Single changes to a nanobody against the toxin RelE

The target was the addiction module toxin RelE from the Parcubacteria group.

Target sequence: MEIVFSNARAQKFFENIDKHIRPRVVRGLELLERYGNALGMPHSKALGGGLFELRIIGITHIRFVYAFSRNRIFILHIFHKKTVRIAQHDIAYARAQFKAWRRGIA

Starting nanobody, numbered sequentially along the chain: QVQLQESGGGLVQAGGSLRLSCAASGSVLRLHRMTWYRQAPGKQREWVATMFRDGGAHYASSVEGRFTLSRDNAKNTVYLQMNSLKPEDTAVYYCNLMKRFESYWGQGTQVTVSS

All structures and outcomes below were computed rather than measured, so they are plausible but untested predictions.

The first variant changed phenylalanine 101 to glutamine in the nanobody's CDR3 loop and was predicted to weaken binding greatly. Phe101 had nestled among the target's Ile3, Phe14, Val26, Leu29 and Glu30, with its backbone hydrogen-bonded to the target's Arg22. With glutamine, the nanobody could not be placed reliably on the target. This largely hydrophobic patch probably suited a broad aromatic ring much better than a polar amide.

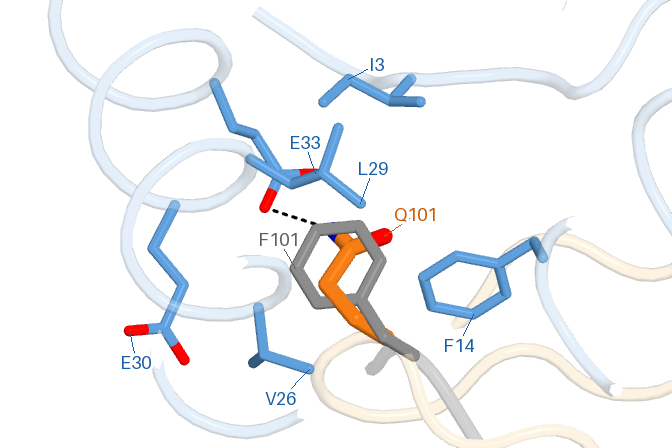
Phenylalanine 101 to glutamine, with the old side chain in gray, the new one in orange and target residues including Ile3, Phe14, Val26 and Leu29 in blue. Each close-up shows one of several predicted models, with close polar atoms joined by dashes; some don't hold up in repeat predictions, and the text doesn't count them.

Changing histidine 58 to glutamine in CDR2 left predicted binding about the same. His58 had hydrogen-bonded to the backbone of the target's Trp101 and rested against that residue, Gly104 and Ile105. Glutamine gave up the hydrogen bond and the Gly104 contact but stayed against Trp101 and Ile105. A polar side chain of similar length seemed an adequate substitute, and the starting design remained the current lead.

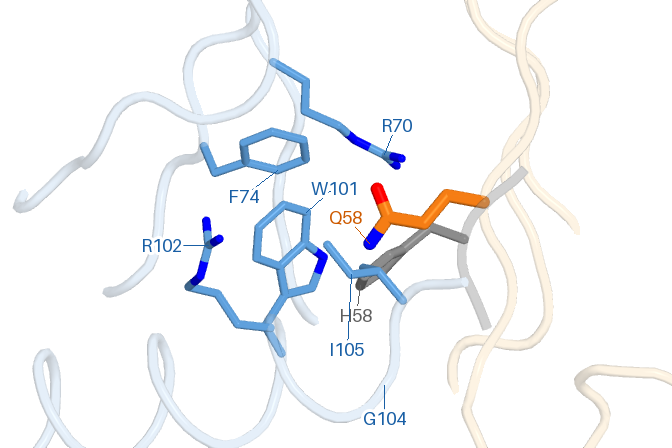
Histidine 58 to glutamine, with target residues including Trp101, Gly104 and Ile105.

Elsewhere in CDR2, aspartate 54 to glutamate made little difference to predicted binding. Asp54 had formed a salt bridge with the target's Arg72, whereas the longer glutamate only grazed the target's Glu2 and Asn71. The nanobody's Phe52 and His58 lost some packing, but its Trp47 gained contact with the target's Gly104 and Ala106, and its Ser61 made a backbone hydrogen bond to Gly104. Gains and losses may have balanced, and the change was not kept.

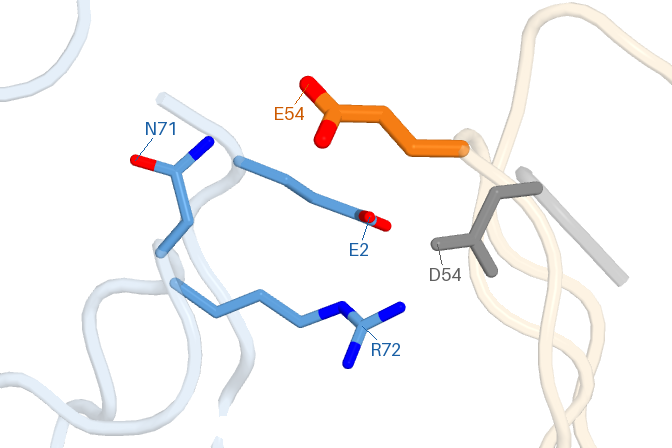
Aspartate 54 to glutamate, with the target's Glu2, Asn71 and Arg72.

In CDR1, arginine 33 to threonine was predicted to strengthen binding. Arg33 had lain against the target's Val4 without forming a salt bridge, while threonine made a hydrogen bond to the target's Glu2. A short hydroxyl-bearing side chain with a partner may have suited this spot better than a long, flexible one whose charge went unpaired. This variant became the current lead, and Thr33 was carried forward.

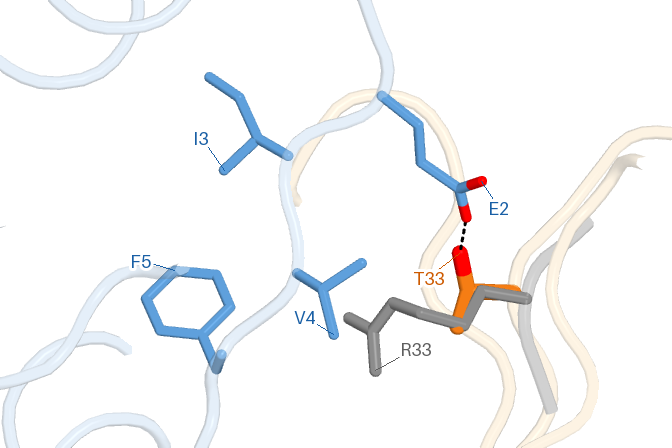
Arginine 33 to threonine, with the target's Glu2, Ile3, Val4 and Phe5.

Histidine 58 to glutamine was then tried on the new lead, and predicted binding was essentially unchanged. Here glutamine reproduced both the histidine's packing against the target's Trp101 and its hydrogen bond to that residue's backbone, and it also bonded to the tryptophan's side chain. The added hydrogen bond brought no evident benefit, so His58 stayed.

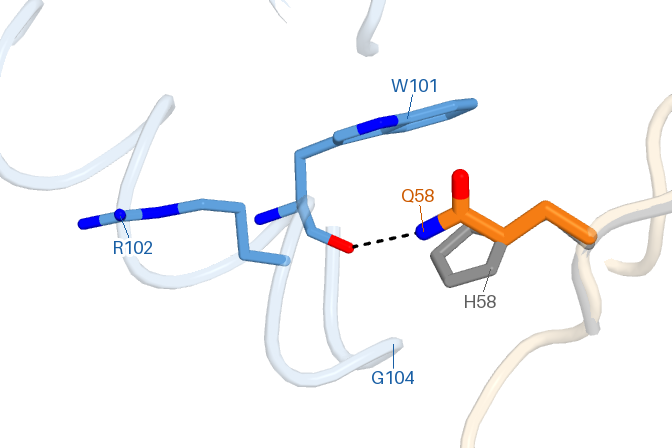
Histidine 58 to glutamine, with the target's Trp101, Arg102 and Gly104.

The next variant changed phenylalanine 52 to asparagine in CDR2, and predicted binding fell sharply. Phe52 had covered a surface formed by the target's Glu2, Val4, Arg72, Phe74 and Trp101. With asparagine, no dependable arrangement of the complex emerged. A small amide probably could not replace the ring's contact with the aliphatic and aromatic groups there.

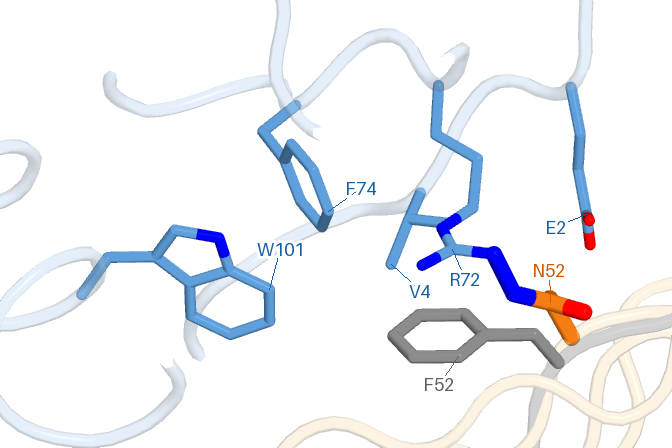
Phenylalanine 52 to asparagine, with the target's Glu2, Val4, Arg72, Phe74 and Trp101.

Changing threonine 33 to phenylalanine in CDR1 was predicted to leave binding much as it was. The ring exchanged threonine's hydrogen bond to the target's Glu2 for packing against Val4. Meanwhile the nanobody's Phe52 lost touch with the target's Glu2 and Phe74, and its Arg53 lost a salt bridge to Glu2. The new hydrophobic contact may have just offset those losses. The current lead kept Thr33.

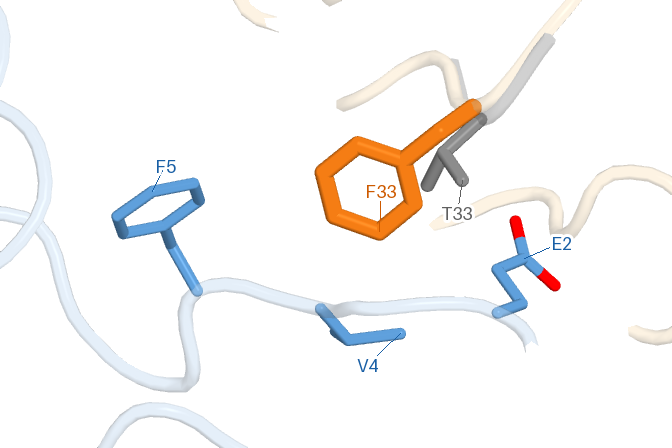
Threonine 33 to phenylalanine, with the target's Glu2, Val4 and Phe5.

Back in CDR3, phenylalanine 101 to aspartate was predicted to weaken binding severely. Where the ring had fitted against the target's Ile3, Phe14, Val26, Leu29 and Glu30, aspartate left the nanobody without a convincing bound position. Burying a charge among hydrophobic residues is costly, and the target's nearby Glu30 and Glu33 would probably also repel it.

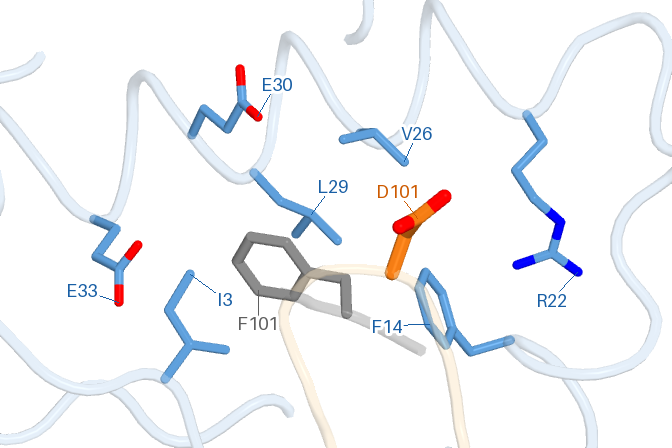
Phenylalanine 101 to aspartate, with target residues including Phe14, Val26, Leu29, Glu30 and Glu33.

With phenylalanine 52 changed to serine, predicted binding weakened. Serine touched and hydrogen-bonded to the target's Arg72 but no longer reached Glu2, Val4, Phe74 or Trp101. The nanobody's His58 also lost its hydrogen bond to the backbone of the target's Trp101. The bond to Arg72 may explain why serine fared less badly than asparagine, though it apparently could not make up for the missing ring.

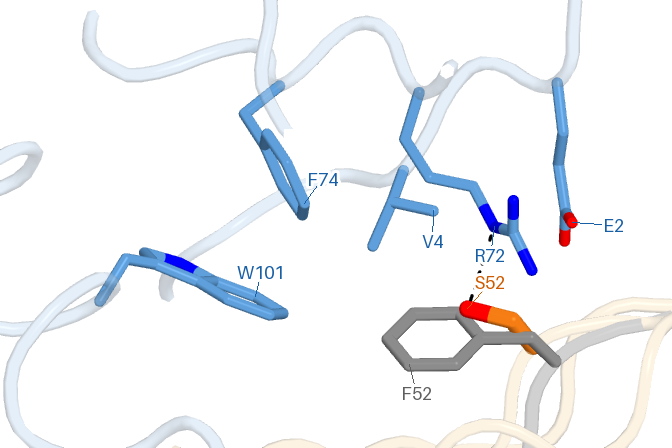
Phenylalanine 52 to serine, with the target's Glu2, Val4, Arg72, Phe74 and Trp101.

Phenylalanine 101 to tyrosine had no appreciable effect on predicted binding. Tyrosine preserved the packing against the target's Ile3, Phe14, Val26, Leu29 and Glu30, along with the backbone hydrogen bond to Arg22, and added a hydrogen bond to the target's Glu33. This suggested that the ring did most of the work, while the hydroxyl perhaps gained about as much from Glu33 as it gave up in leaving water. Phe101 was retained.

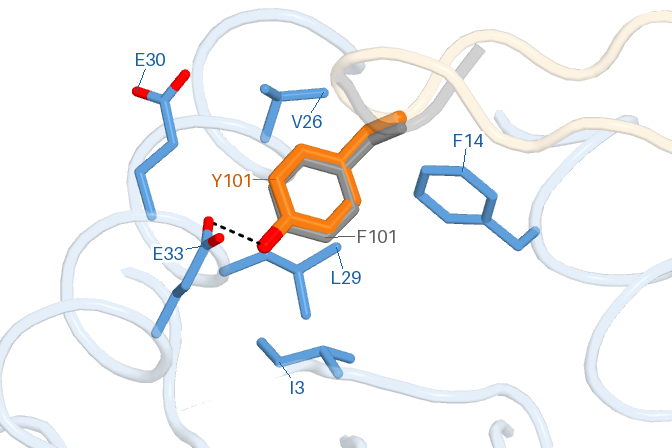
Phenylalanine 101 to tyrosine, with target residues including Ile3, Phe14, Leu29 and Glu33.

Changing phenylalanine 52 to tryptophan was predicted to weaken binding. The larger ring still met the target's Glu2, Val4, Arg72 and Phe74 but lost Trp101, to which the nanobody's His58 gained a hydrogen bond. Farther away, the target's Gln11 lost its hydrogen bonds with the nanobody's Tyr37 and Asn96 and its packing with Met98. The extra bulk may have disturbed the fit across the interface, suggesting that ring size mattered here as well as aromatic character.

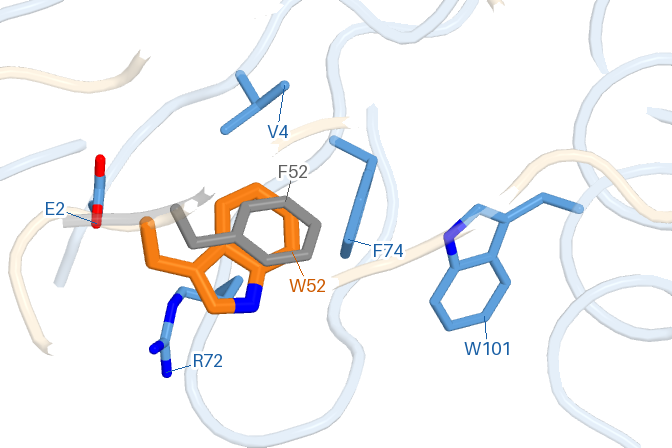
Phenylalanine 52 to tryptophan, with the target's Glu2, Val4, Arg72, Phe74 and Trp101.

In CDR3, a change of arginine 100 to asparagine strengthened predicted binding. Arg100 had formed a salt bridge with the target's Glu30, while asparagine made no lasting contact with the target, so these contacts did not explain the gain. Salt bridges exposed to water often contribute little, which may be why this one could be spared. The variant, carrying both Thr33 and Asn100, became the current lead.

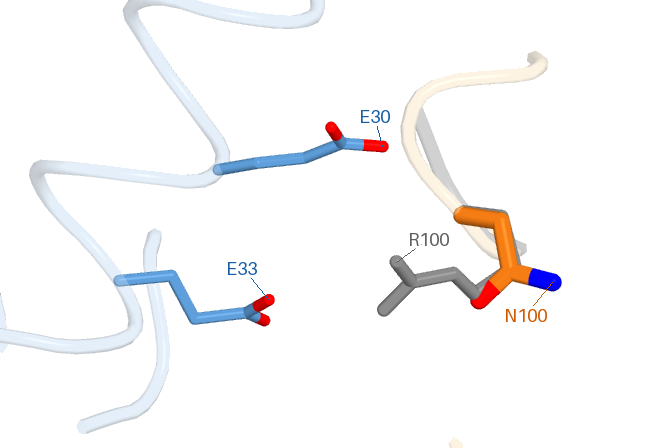
Arginine 100 to asparagine, with the target's Glu30 and Glu33.

Further along CDR3, serine 103 to aspartate was predicted to weaken binding by a wide margin. Ser103 had hydrogen-bonded to the target's Gln11 and Glu15 and sat snugly against the latter. Aspartate kept only the bond to Gln11, and the nanobody shifted on the target. Its Tyr37 lost a hydrogen bond to Gln11, and its Trp47 came away from the target's Gly104 and Ala106. Repulsion between the new carboxylate and Glu15 was a likely cause.

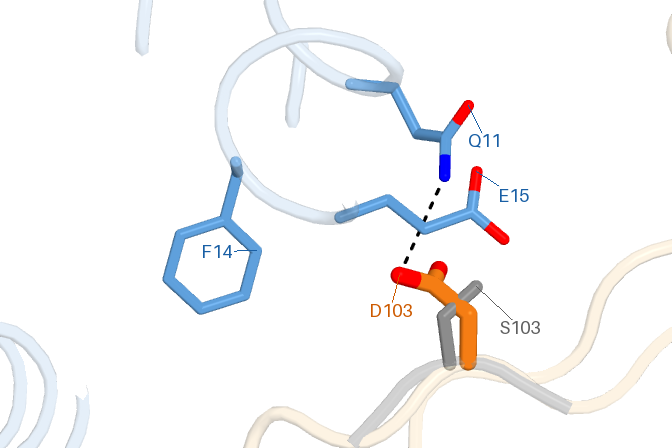
Serine 103 to aspartate, with the target's Gln11, Phe14 and Glu15.

Phenylalanine 101 to lysine gave weaker predicted binding than the current lead. Lysine lay along the target's Val26 and Leu29 and formed a salt bridge with Glu33, but it lost the ring's contacts with Ile3, Phe14 and Glu30 and the backbone bond to Arg22. The nanobody's Met98 also parted from the target's Gln11. Lysine's hydrocarbon stretch and complementary charge probably made it a partial substitute for the ring, which glutamine and aspartate had not been.

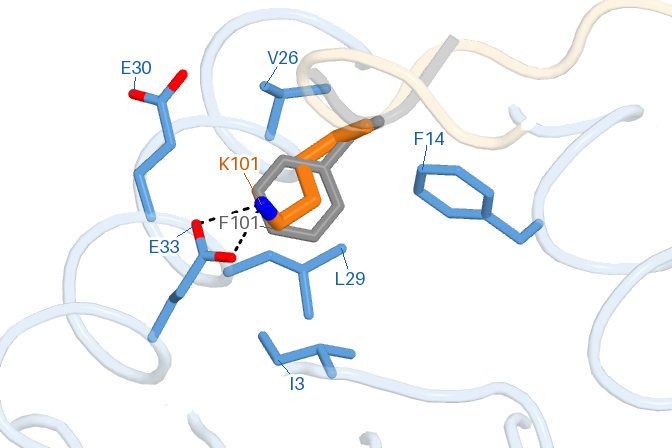
Phenylalanine 101 to lysine, with target residues including Phe14, Val26, Leu29 and Glu33.

Aspartate 54 to glutamate, now made alongside Thr33 and Asn100, was predicted to weaken binding. The salt bridge to the target's Arg72 again disappeared, and glutamate merely brushed Glu2. The nanobody's Gly55 gained a backbone hydrogen bond to Arg72, and its His58 gained contacts with the target's Gly104. However, its Trp47 lost the target's Gly104 and Ala106, and its Phe52 lost Glu2. The same change had earlier gained those Trp47 contacts, which may explain why it was tolerated in the starting design but not here.

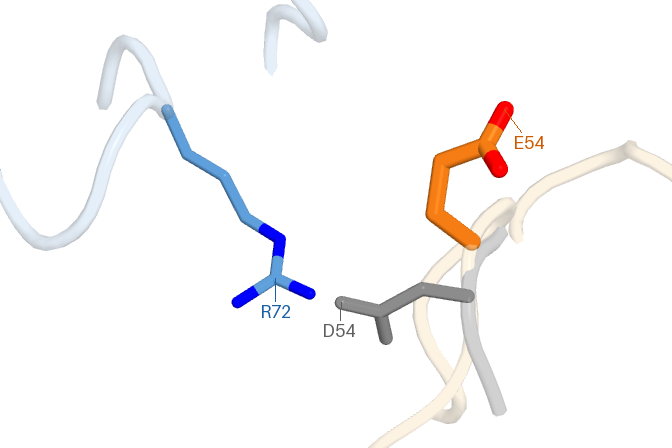
Aspartate 54 to glutamate, with the target's Arg72.

When histidine 58 was changed to phenylalanine, predicted binding dropped steeply. The new ring touched the target's Arg70, Phe74 and Ile105 as well as Trp101, but it could not hydrogen-bond to the Trp101 backbone. Although the nanobody's Arg45 picked up the target's Ala8, its Trp47 lost the target's Gly104 and Ala106, and its Ser61 lost the backbone bond to Gly104. Wider local packing apparently came at the expense of the framework's hold on the target's C-terminal tail.

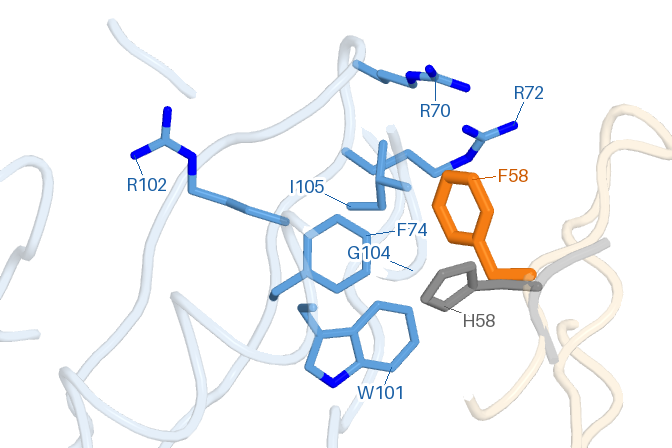
Histidine 58 to phenylalanine, with target residues including Arg70, Phe74, Trp101 and Ile105.

Histidine 58 to valine was predicted to weaken binding greatly. The nanobody moved, leaving valine against the target's Arg22, Pro23 and Val26 instead of Trp101. The nanobody's Tyr37 lost its bond to the target's Gln11, and its Trp47 lost the tail contacts. Glutamine had been tolerated here even without a hydrogen bond, so the loss of that bond alone was an unlikely explanation. The position seemed to favor a polar side chain of roughly histidine's reach.

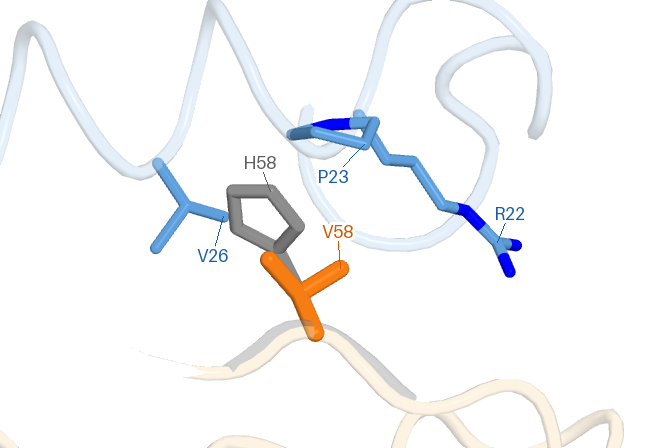
Histidine 58 to valine, with the previous nanobody laid onto the new pose beside the target's Arg22, Pro23 and Val26.

The best design overall combined arginine 33 to threonine with arginine 100 to asparagine. It was predicted to bind far more strongly than the starting nanobody, with moderate confidence in the modelled interface.

Final sequence: QVQLQESGGGLVQAGGSLRLSCAASGSVLRLHTMTWYRQAPGKQREWVATMFRDGGAHYASSVEGRFTLSRDNAKNTVYLQMNSLKPEDTAVYYCNLMKNFESYWGQGTQVTVSS

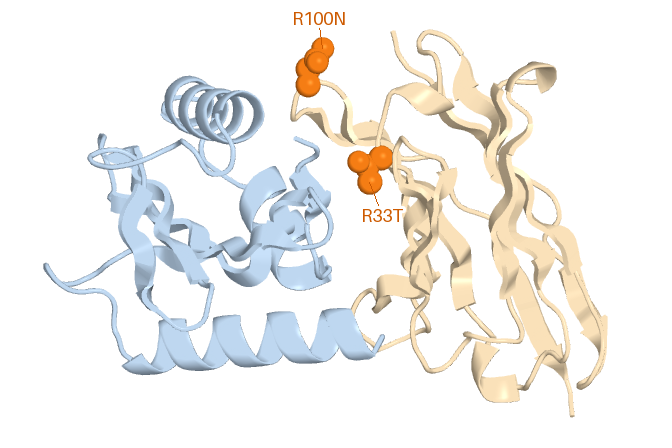
The whole final complex, with the target in pale blue, the nanobody in pale orange and its Thr33 and Asn100 side chains as orange spheres.

Against this target, the predictions favored a binder anchored by aromatic rings. Nanobody position 101 needed phenylalanine or tyrosine against the target's Ile3, Phe14, Val26 and Leu29, and the amide and charged replacements all fared worse. Position 52 did best with phenylalanine over the target's Val4, Arg72, Phe74 and Trp101, where neither small polar residues nor the bulkier tryptophan matched it.

Around those anchors, the predictions favored modestly sized polar side chains on the nanobody: histidine or glutamine at 58 beside the target's Trp101, aspartate at 54 facing Arg72, and serine at 103 beside Gln11 and Glu15. Threonine at 33 and asparagine at 100 were both preferred to arginine, although phenylalanine served about as well as threonine at 33. The changes to avoid were removal of either anchor ring, a hydrophobic residue at 58 and a negative charge at 101 or 103, near the target's glutamates. Several variants with weaker predicted binding also lost the contact between the nanobody's Tyr37 and the target's Gln11, or between its Trp47 and the target's tail, so those framework contacts appeared worth preserving.